# Varying an antibody Fv against a PadR regulator domain

The target is a bacterial protein containing the N-terminal domain of a PadR transcription regulator.

Target sequence: MSEPTRGLLPGTVDLVILQTLTQGPLHGFGVSRSIQARSEGALELQDAALYQALHRMERAGWIEAEWGVSDKGRRAKFYHLTAEGHRQLEQEVGFWRRYAEAVFKVLEPVASEG

Starting antibody Fv: VH: QVQLQESGPGLVKPSETLSLTCTVSGFSVSDFARHWVRQAPGKGLEWLGVIYKSGDIDYNTPFTSRLTISVDTSKNQFSLKLSSVTAADTAVYYCARTHVTRFDHWGQGTLVTVSS VL: EIVLTQSPDFQSVTPKEKVTITCRASQSIGNSLHWYQQKPDQSPKLLIKHATTLVSGIPSRFSGSGSGTDFTLTINSLEAEDAATYYCQQLRKTPATFGQGTKLEIK

Here is the predicted structure of the unmutated complex.
């Protein structure tokens, strides 16, 4: 039984939201659910952090909101990646790969010969 | 009420610089990504470049050495300069804006002919 | 660069018949595919946004379908005024790209 559910590390919130929106536009609840599903429950983004990040990303021009009709037939605000948002995602993924690699190199045991 | 209007000379000599201005009303140029697109007579649509909301600019690769896009926010305008033109640059030039990833508003277009 | 390939390049069609135009993307673009109509001496006019959503004011005989790499524009009962060139377009990544166009004529 695996039990650690974690909030997102600082600096990764924008990354996972942008990546989630590459599949298509989602309303805010859909973003939160997709992150949880794709991480198999390991990651959770609190509502306050989600909407704060969405607002920041709208101001940056990385996402834009557009009203649409949800699966239930109701109007909902859907968030879409712009071309600038796709570019930003590529930069964020590149940075995180390098950062994670560096951290794991520090975590490796010293001198494992013999 | 959203409107974009291209203006500039309709005839340009080979080797000279094509210069166009897009005057915008109904929105601020800084609030949307703004683009230049052209269409040679009888041909398809060709994207030239964009100025993002952030102010960053991307040019289509074939044009990176000849194309300059600029903005004048005080006049609510953005501009195109294409240097060293040839007959292949004869086209209708459109300014346009995007919402998300679609061109939701276009100017009416202006024909620029490159001829001696 | 994401290449969009339309089919057919040209089609002559009888009024009231169903017309289907396809657009294939060289890599997945989700639903970030948009359709335009262009008549002679006019700027392009947006018909369908986000692959399937009909733009306000566009007749209901137009519809769009598909996602990912394969997309279709359908005109379910062609009217004479639909004679035009049709383009698909993406800007999921720069450069923005258009299909080569599909010219529809009335028989």
């Amino acid at each position: 039984m695996s039990e650690p559910t974690r909030g997102l590390l600082p600096g990764t919130v924008d990354l996972v939201i942008l990546q989630t929106l590459t599949q298509g536009p989602l309303h805010g609840f859909g973003v939160s659910r997709s992150i949880q599903a794709r991480s198999e429950g390991a990651l959770e983004l609190q509502d306050a952090a989600l909407y704060q990040a969405l607002h920041r990303m709208e101001r940056a021009g990385w996402i834009e909101a557009e009203w649409g009709v949800s699966d239930k037939g109701r109007r909902a605000k859907f968030y879409h990646l712009t071309a600038e948002g796709h570019r930003q995602l590529e930069q964020e993924v590149g940075f995180w790969r390098r950062y994670a690699e560096a951290v794991f190199k520090v975590l490796e045991p010293v001198a494992s010969e013999g | 009420q959203v409107q974009l209007q291209e203006s500039g000379p309709g005839l340009v000599k080979p080797s000279e610089t094509l210069s166009l201005t897009c005057t915008v009303s109904g929105f601020s140029v800084s609030d949307f990504a703004r683009h230049w697109v052209r269409q040679a007579p009888g041909k398809g649509l060709e994207w030239l470049g964009v100025i993002y909301k952030s102010g960053d600019i991307d040019y289509n690769t074939p044009f990176t050495s000849r194309l300059t896009i600029s903005v004048d926010t005080s006049k609510n305008q953005f501009s195109l300069k294409l240097s060293s033109v040839t007959a292949a640059d004869t086209a209708v030039y459109y300014c346009a804006r995007t919402h998300v990833t679609r061109f939701d508003h276009w100017g009416q277009g202006t024909l620029v002919t490159v001829s001696s | 660069e994401i290449v969009l390939t339309q089919s057919p390049d040209f089609q002559s069609v009888t009024p009231k018949e169903k017309v289907t135009i396809t657009c294939r993307a060289s890599q997945s673009i989700g639903n970030s595919l948009h359709w335009y109509q262009q008549k002679p001496d006019q700027s392009p006019k947006l018909l369908i946004k986000h692959a399937t959503t009909l733009v306000s004011g566009i007749p209901s005989r137009f519809s769009g379908s598909g996602s990912g790499t394969d997309f279709t524009l359908t005109i379910n009962s062609l009217e004479a005024e639909d004679a035009a060139t049709y383009y698909c377009q993406q800007l999921r990544k720069t450069p923005a790209t258009f299909g080569q166009g599909t010219k529809l004529e009335i028989k």

The starting design sits across target strand residues E64, E66 and H80 and a helix carrying A83, E84, H86 and R87. The site is rich in glutamate, but the positive R87 lies one turn from E84, so a charged side chain approaching one may meet both.

Structures and binding outcomes here are all computer predictions, not measurements. Each variant is built on, and compared with, the best design so far, called the template. Residues are numbered sequentially along each chain, not by an antibody scheme.

## Heavy-chain Y to G at position 52

In CDR-H2, heavy-chain Y52 rests against target E84 and R87. The prediction is that glycine here greatly weakens binding, so the template stays.

The variant cannot be placed reliably on the target, leaving no contacts to interpret. Glycine presumably removes packing surface and may also loosen the loop.

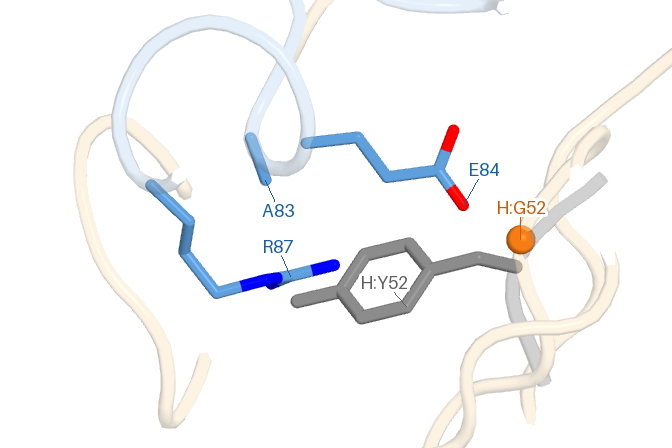
Heavy-chain Y to G at position 52 beside target A83, E84 and R87, with the old side chain gray, the new residue orange and the target blue. Here and below, any dashes link polar atoms that lie close in one sampled model; the text follows the consensus of the predictions, so the two can differ.

## Heavy-chain T to N at position 101

Heavy-chain T101, in CDR-H3, only grazes target L81 and A83. In predicted binding, asparagine is an improvement, and this variant becomes the template.

N101 hydrogen-bonds to the backbone of target L81, probably because its amide reaches farther than threonine's hydroxyl. That appears to outweigh the packing lost between heavy-chain Y52 and target R87, and between heavy-chain H99 and target E66.

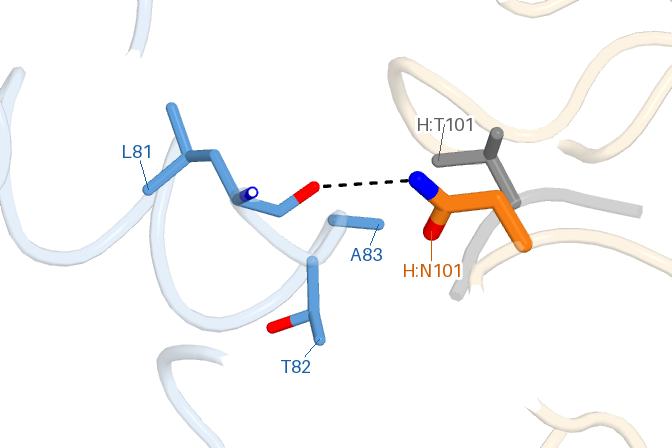
Heavy-chain T to N at position 101, with target L81, T82 and A83.

## Light-chain R to T at position 92

Light-chain R92, in CDR-L3, hydrogen-bonds to the backbone of target T22. After mutation to threonine, the antibody is expected to hold the target more tightly, and the change is carried forward.

T92 gives up that bond and merely brushes target T82, A83 and H86. These contacts do not explain the gain, though a short side chain may be easier to accommodate.

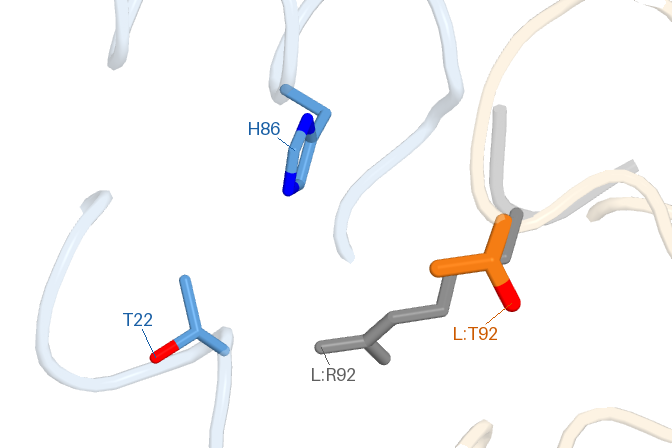
Light-chain R to T at position 92, with target T22 and H86.

## Heavy-chain Y to R at position 52

In this template, heavy-chain Y52 lies against target E84. The computed outcome of substituting arginine is a loss of binding, so tyrosine stays.

R52 forms a salt bridge with target E84 but brings its charge close to target R87. Heavy-chain S54 loses its hydrogen bond to E84, and heavy-chain D56 its salt bridge to R87. Repulsion and disturbed neighbours likely cost more than the new contacts return, even with a bridge from heavy-chain K53 to target E64.

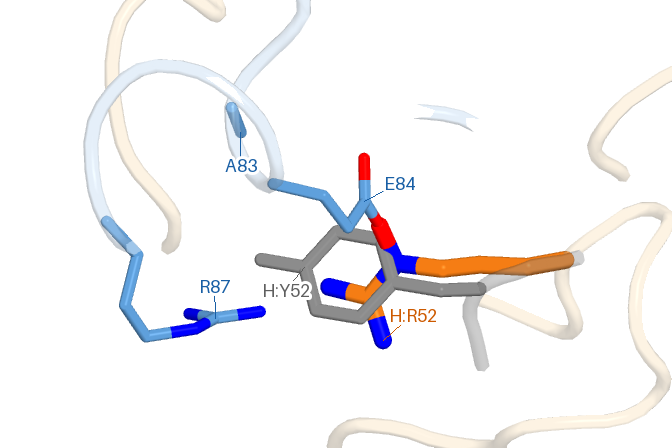
Heavy-chain Y to R at position 52, with target A83, E84 and R87.

## Heavy-chain H to K at position 99

Heavy-chain H99, in CDR-H3, makes glancing contact with target E64 and A65. The lysine variant shows essentially unchanged binding in the model and is not adopted.

K99 just reaches target E64 and forms no salt bridge. Placing opposite charges near each other does not guarantee that they pair.

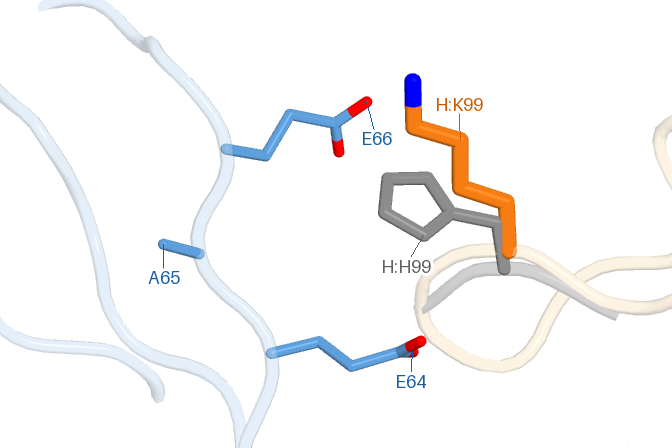
Heavy-chain H to K at position 99, with target E64, A65 and E66.

## Heavy-chain N to T at position 101

This mutation restores the starting residue where heavy-chain N101 hydrogen-bonds to the backbone of target L81. Its predicted effect on binding is unfavorable, and the template keeps asparagine.

T101 leans on target T82 without making that bond. Extra packing by heavy-chain Y52 and D56 apparently cannot compensate, which supports the hydrogen bond as asparagine's advantage.

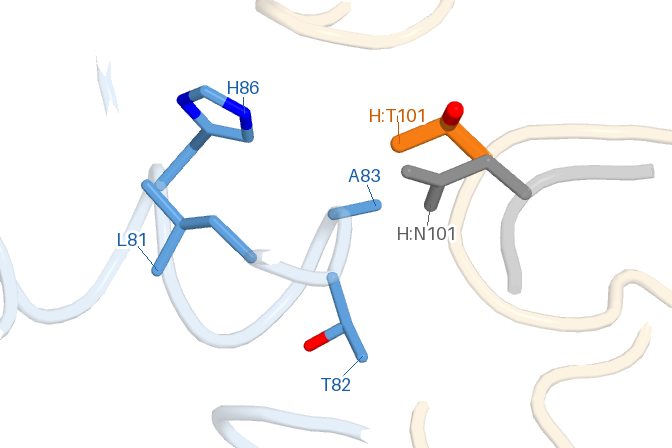
Heavy-chain N to T at position 101, with target L81, T82, A83 and H86.

## Heavy-chain D to I at position 56

Heavy-chain D56, in CDR-H2, forms a salt bridge with target R87 while sitting near the like-charged target E84. The expectation is that isoleucine leaves binding about the same, and the template stands.

I56 only skims E84. Removing the charge removes an attraction and a repulsion together, and the two may roughly cancel.

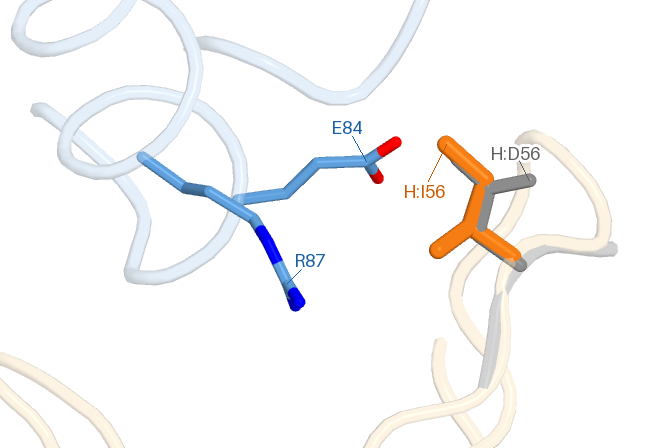
Heavy-chain D to I at position 56, with target E84 and R87.

## Heavy-chain D to R at position 56

Arginine reverses the charge of heavy-chain D56, which pairs with target R87 close to target E84. For modelled binding, this is neither a gain nor a loss, so aspartate remains.

R56 bridges to E84 and lies against R87 despite their shared charge. Either sign seems to buy one attraction at the price of one repulsion, consistent with the isoleucine result.

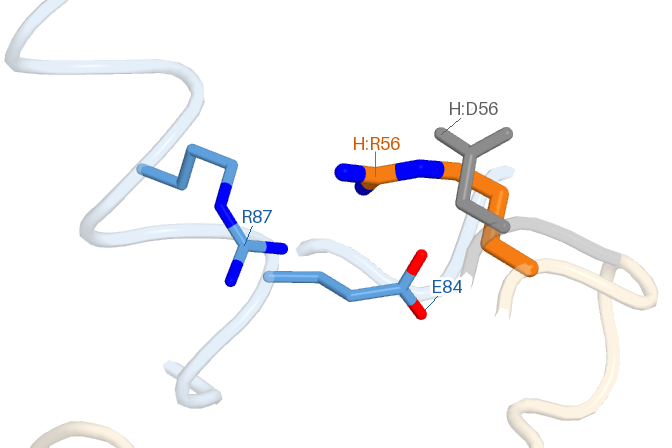
Heavy-chain D to R at position 56, with target E84 and R87.

## Heavy-chain Y to Q at position 52

Glutamine replaces the heavy-chain tyrosine that rests on target E84. The antibody is predicted to hold on about as tightly as the template, which is retained.

Q52 also rests on E84. Among the surrounding shifts, heavy-chain K53 gains a salt bridge to target E64, while heavy-chain D56 loses its bridge to target R87. Taken with glycine and arginine, this suggests the position needs an uncharged side chain that can pack, not necessarily a ring.

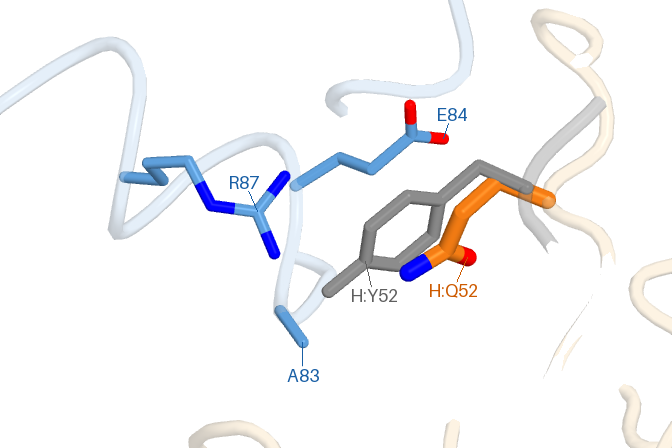
Heavy-chain Y to Q at position 52, with target A83, E84 and R87.

## Light-chain H to S at position 50

Light-chain H50, in CDR-L2, hydrogen-bonds to target E66 and sits against target H80. The computed result of serine is no real change in binding, and histidine stays.

S50 makes no lasting contact with the target, while heavy-chain H99 settles against target E64. Either that compensates, or the lost contacts contribute little.

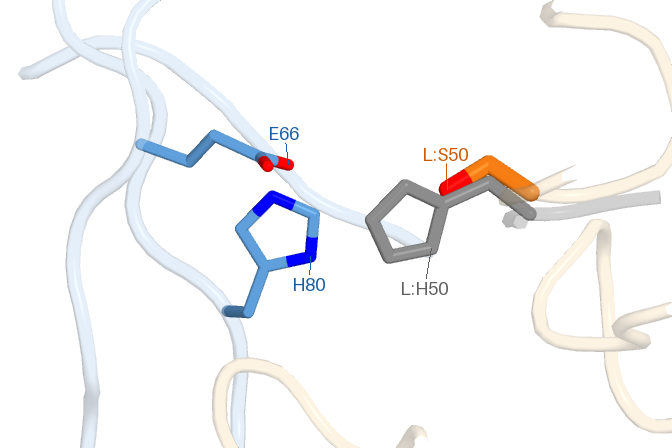
Light-chain H to S at position 50, with target E66 and H80.

## Light-chain L to Y at position 91

Light-chain L91, in CDR-L3, packs against target A83. The tyrosine variant shows improved predicted binding and becomes the template.

Y91 covers the same alanine, whose small side chain plausibly leaves room for a broad ring. Heavy-chain Y52 also gains packing against target R87, and heavy-chain H99 against target E64, so part of the benefit may be better seating of the whole Fv.

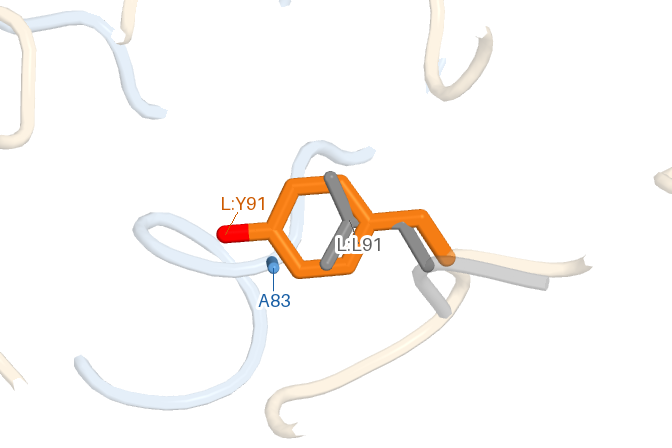
Light-chain L to Y at position 91, with target A83.

## Heavy-chain V to R at position 100

Heavy-chain V100, in CDR-H3, makes a backbone hydrogen bond to target E64 and nestles against target E66 and H80. The modelled effect of arginine on binding is strongly unfavorable, so valine is kept.

No trustworthy bound arrangement emerges. The nearby glutamates might seem to invite a positive charge, but arginine is probably too large for the space valine fills.

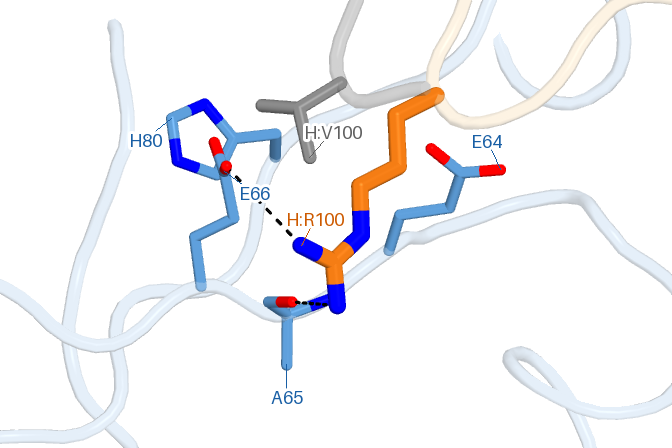
Heavy-chain V to R at position 100, with target E64, A65, E66 and H80.

## Heavy-chain D to S at position 58

Heavy-chain D58, in CDR-H2, forms a salt bridge with target R87. Serine is predicted to leave binding much as it is, and the template does not change.

S58 has no persistent target contact. The bridge may be worth little because heavy-chain D56 also pairs with R87, and because pairing charges costs them some hydration.

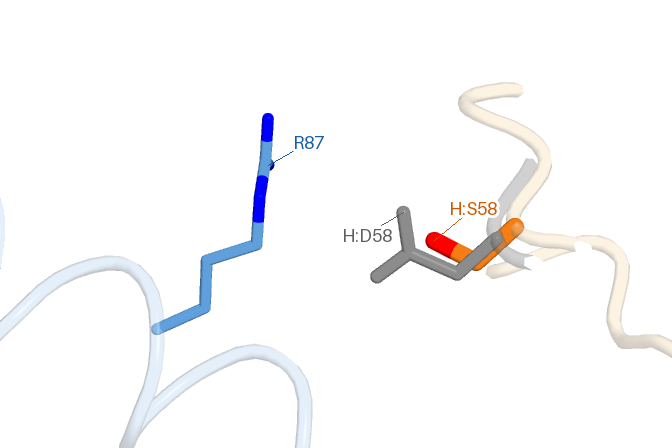
Heavy-chain D to S at position 58, with target R87.

## Light-chain K to F at position 49

Light-chain K49, a framework residue, forms a salt bridge with target E66. In computed binding, phenylalanine is a step backward, and lysine stays.

F49 scarcely reaches E66, and its nonpolar ring cannot pair with a carboxylate. The lost bridge is the likely cause, a reminder that framework residues can contribute directly.

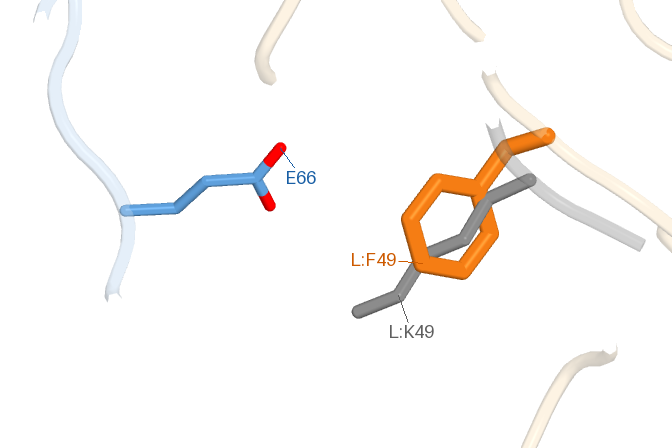
Light-chain K to F at position 49, with target E66.

## Heavy-chain H to T at position 99

Heavy-chain H99 now lies against target E64. With threonine, the antibody is expected to hold the target more loosely, so histidine remains.

T99 only brushes E64. The tolerated lysine does the same in an earlier template, so contacts alone do not explain the loss. Threonine's short, branched side chain may suit this loop less well.

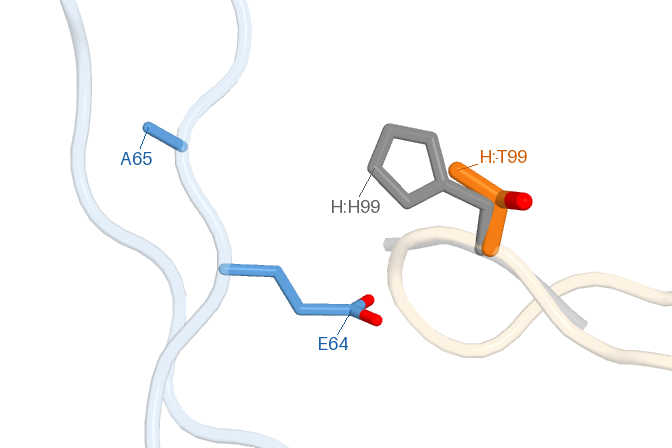
Heavy-chain H to T at position 99, with target E64 and A65.

## The final design and what the target wants

The best design combines heavy-chain T to N at position 101 with light-chain L to Y at position 91 and R to T at position 92. Its predicted binding is far better than the starting design's, with moderate confidence in the modelled interface.

Final sequence: VH: QVQLQESGPGLVKPSETLSLTCTVSGFSVSDFARHWVRQAPGKGLEWLGVIYKSGDIDYNTPFTSRLTISVDTSKNQFSLKLSSVTAADTAVYYCARTHVNRFDHWGQGTLVTVSS VL: EIVLTQSPDFQSVTPKEKVTITCRASQSIGNSLHWYQQKPDQSPKLLIKHATTLVSGIPSRFSGSGSGTDFTLTINSLEAEDAATYYCQQYTKTPATFGQGTKLEIK

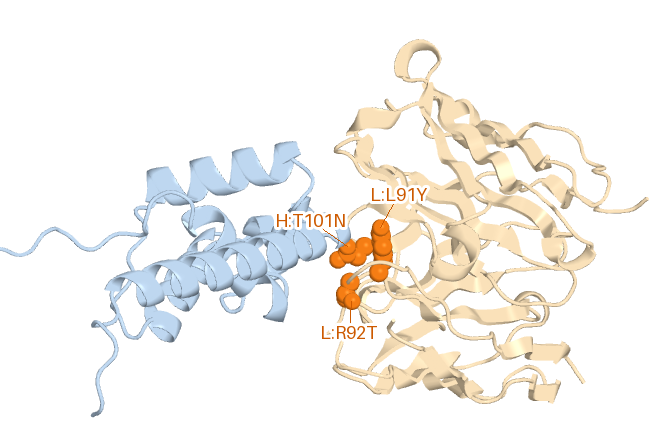
The final complex, with the target pale blue, the antibody pale orange and side chains that differ from the start as orange spheres.

Along the target's strands, the predictions favor a compact hydrophobic residue at heavy-chain 100, an asparagine at heavy-chain 101 to reach the target L81 backbone, and a positive charge at light-chain 49 for target E66. Along the helix, they favor an aromatic ring at light-chain 91 over target A83, a small residue such as threonine at light-chain 92, and uncharged tyrosine or glutamine at heavy-chain 52 against target E84.

Heavy-chain 56 and 58 and light-chain 50 tolerate the replacements tried. The predictions argue against glycine or arginine at heavy-chain 52, threonine at heavy-chain 99, arginine at heavy-chain 100 and phenylalanine at light-chain 49. Despite the target's glutamates, none of the added positive charges improves predicted binding, so fit and hydrogen-bond placement look like the better guides.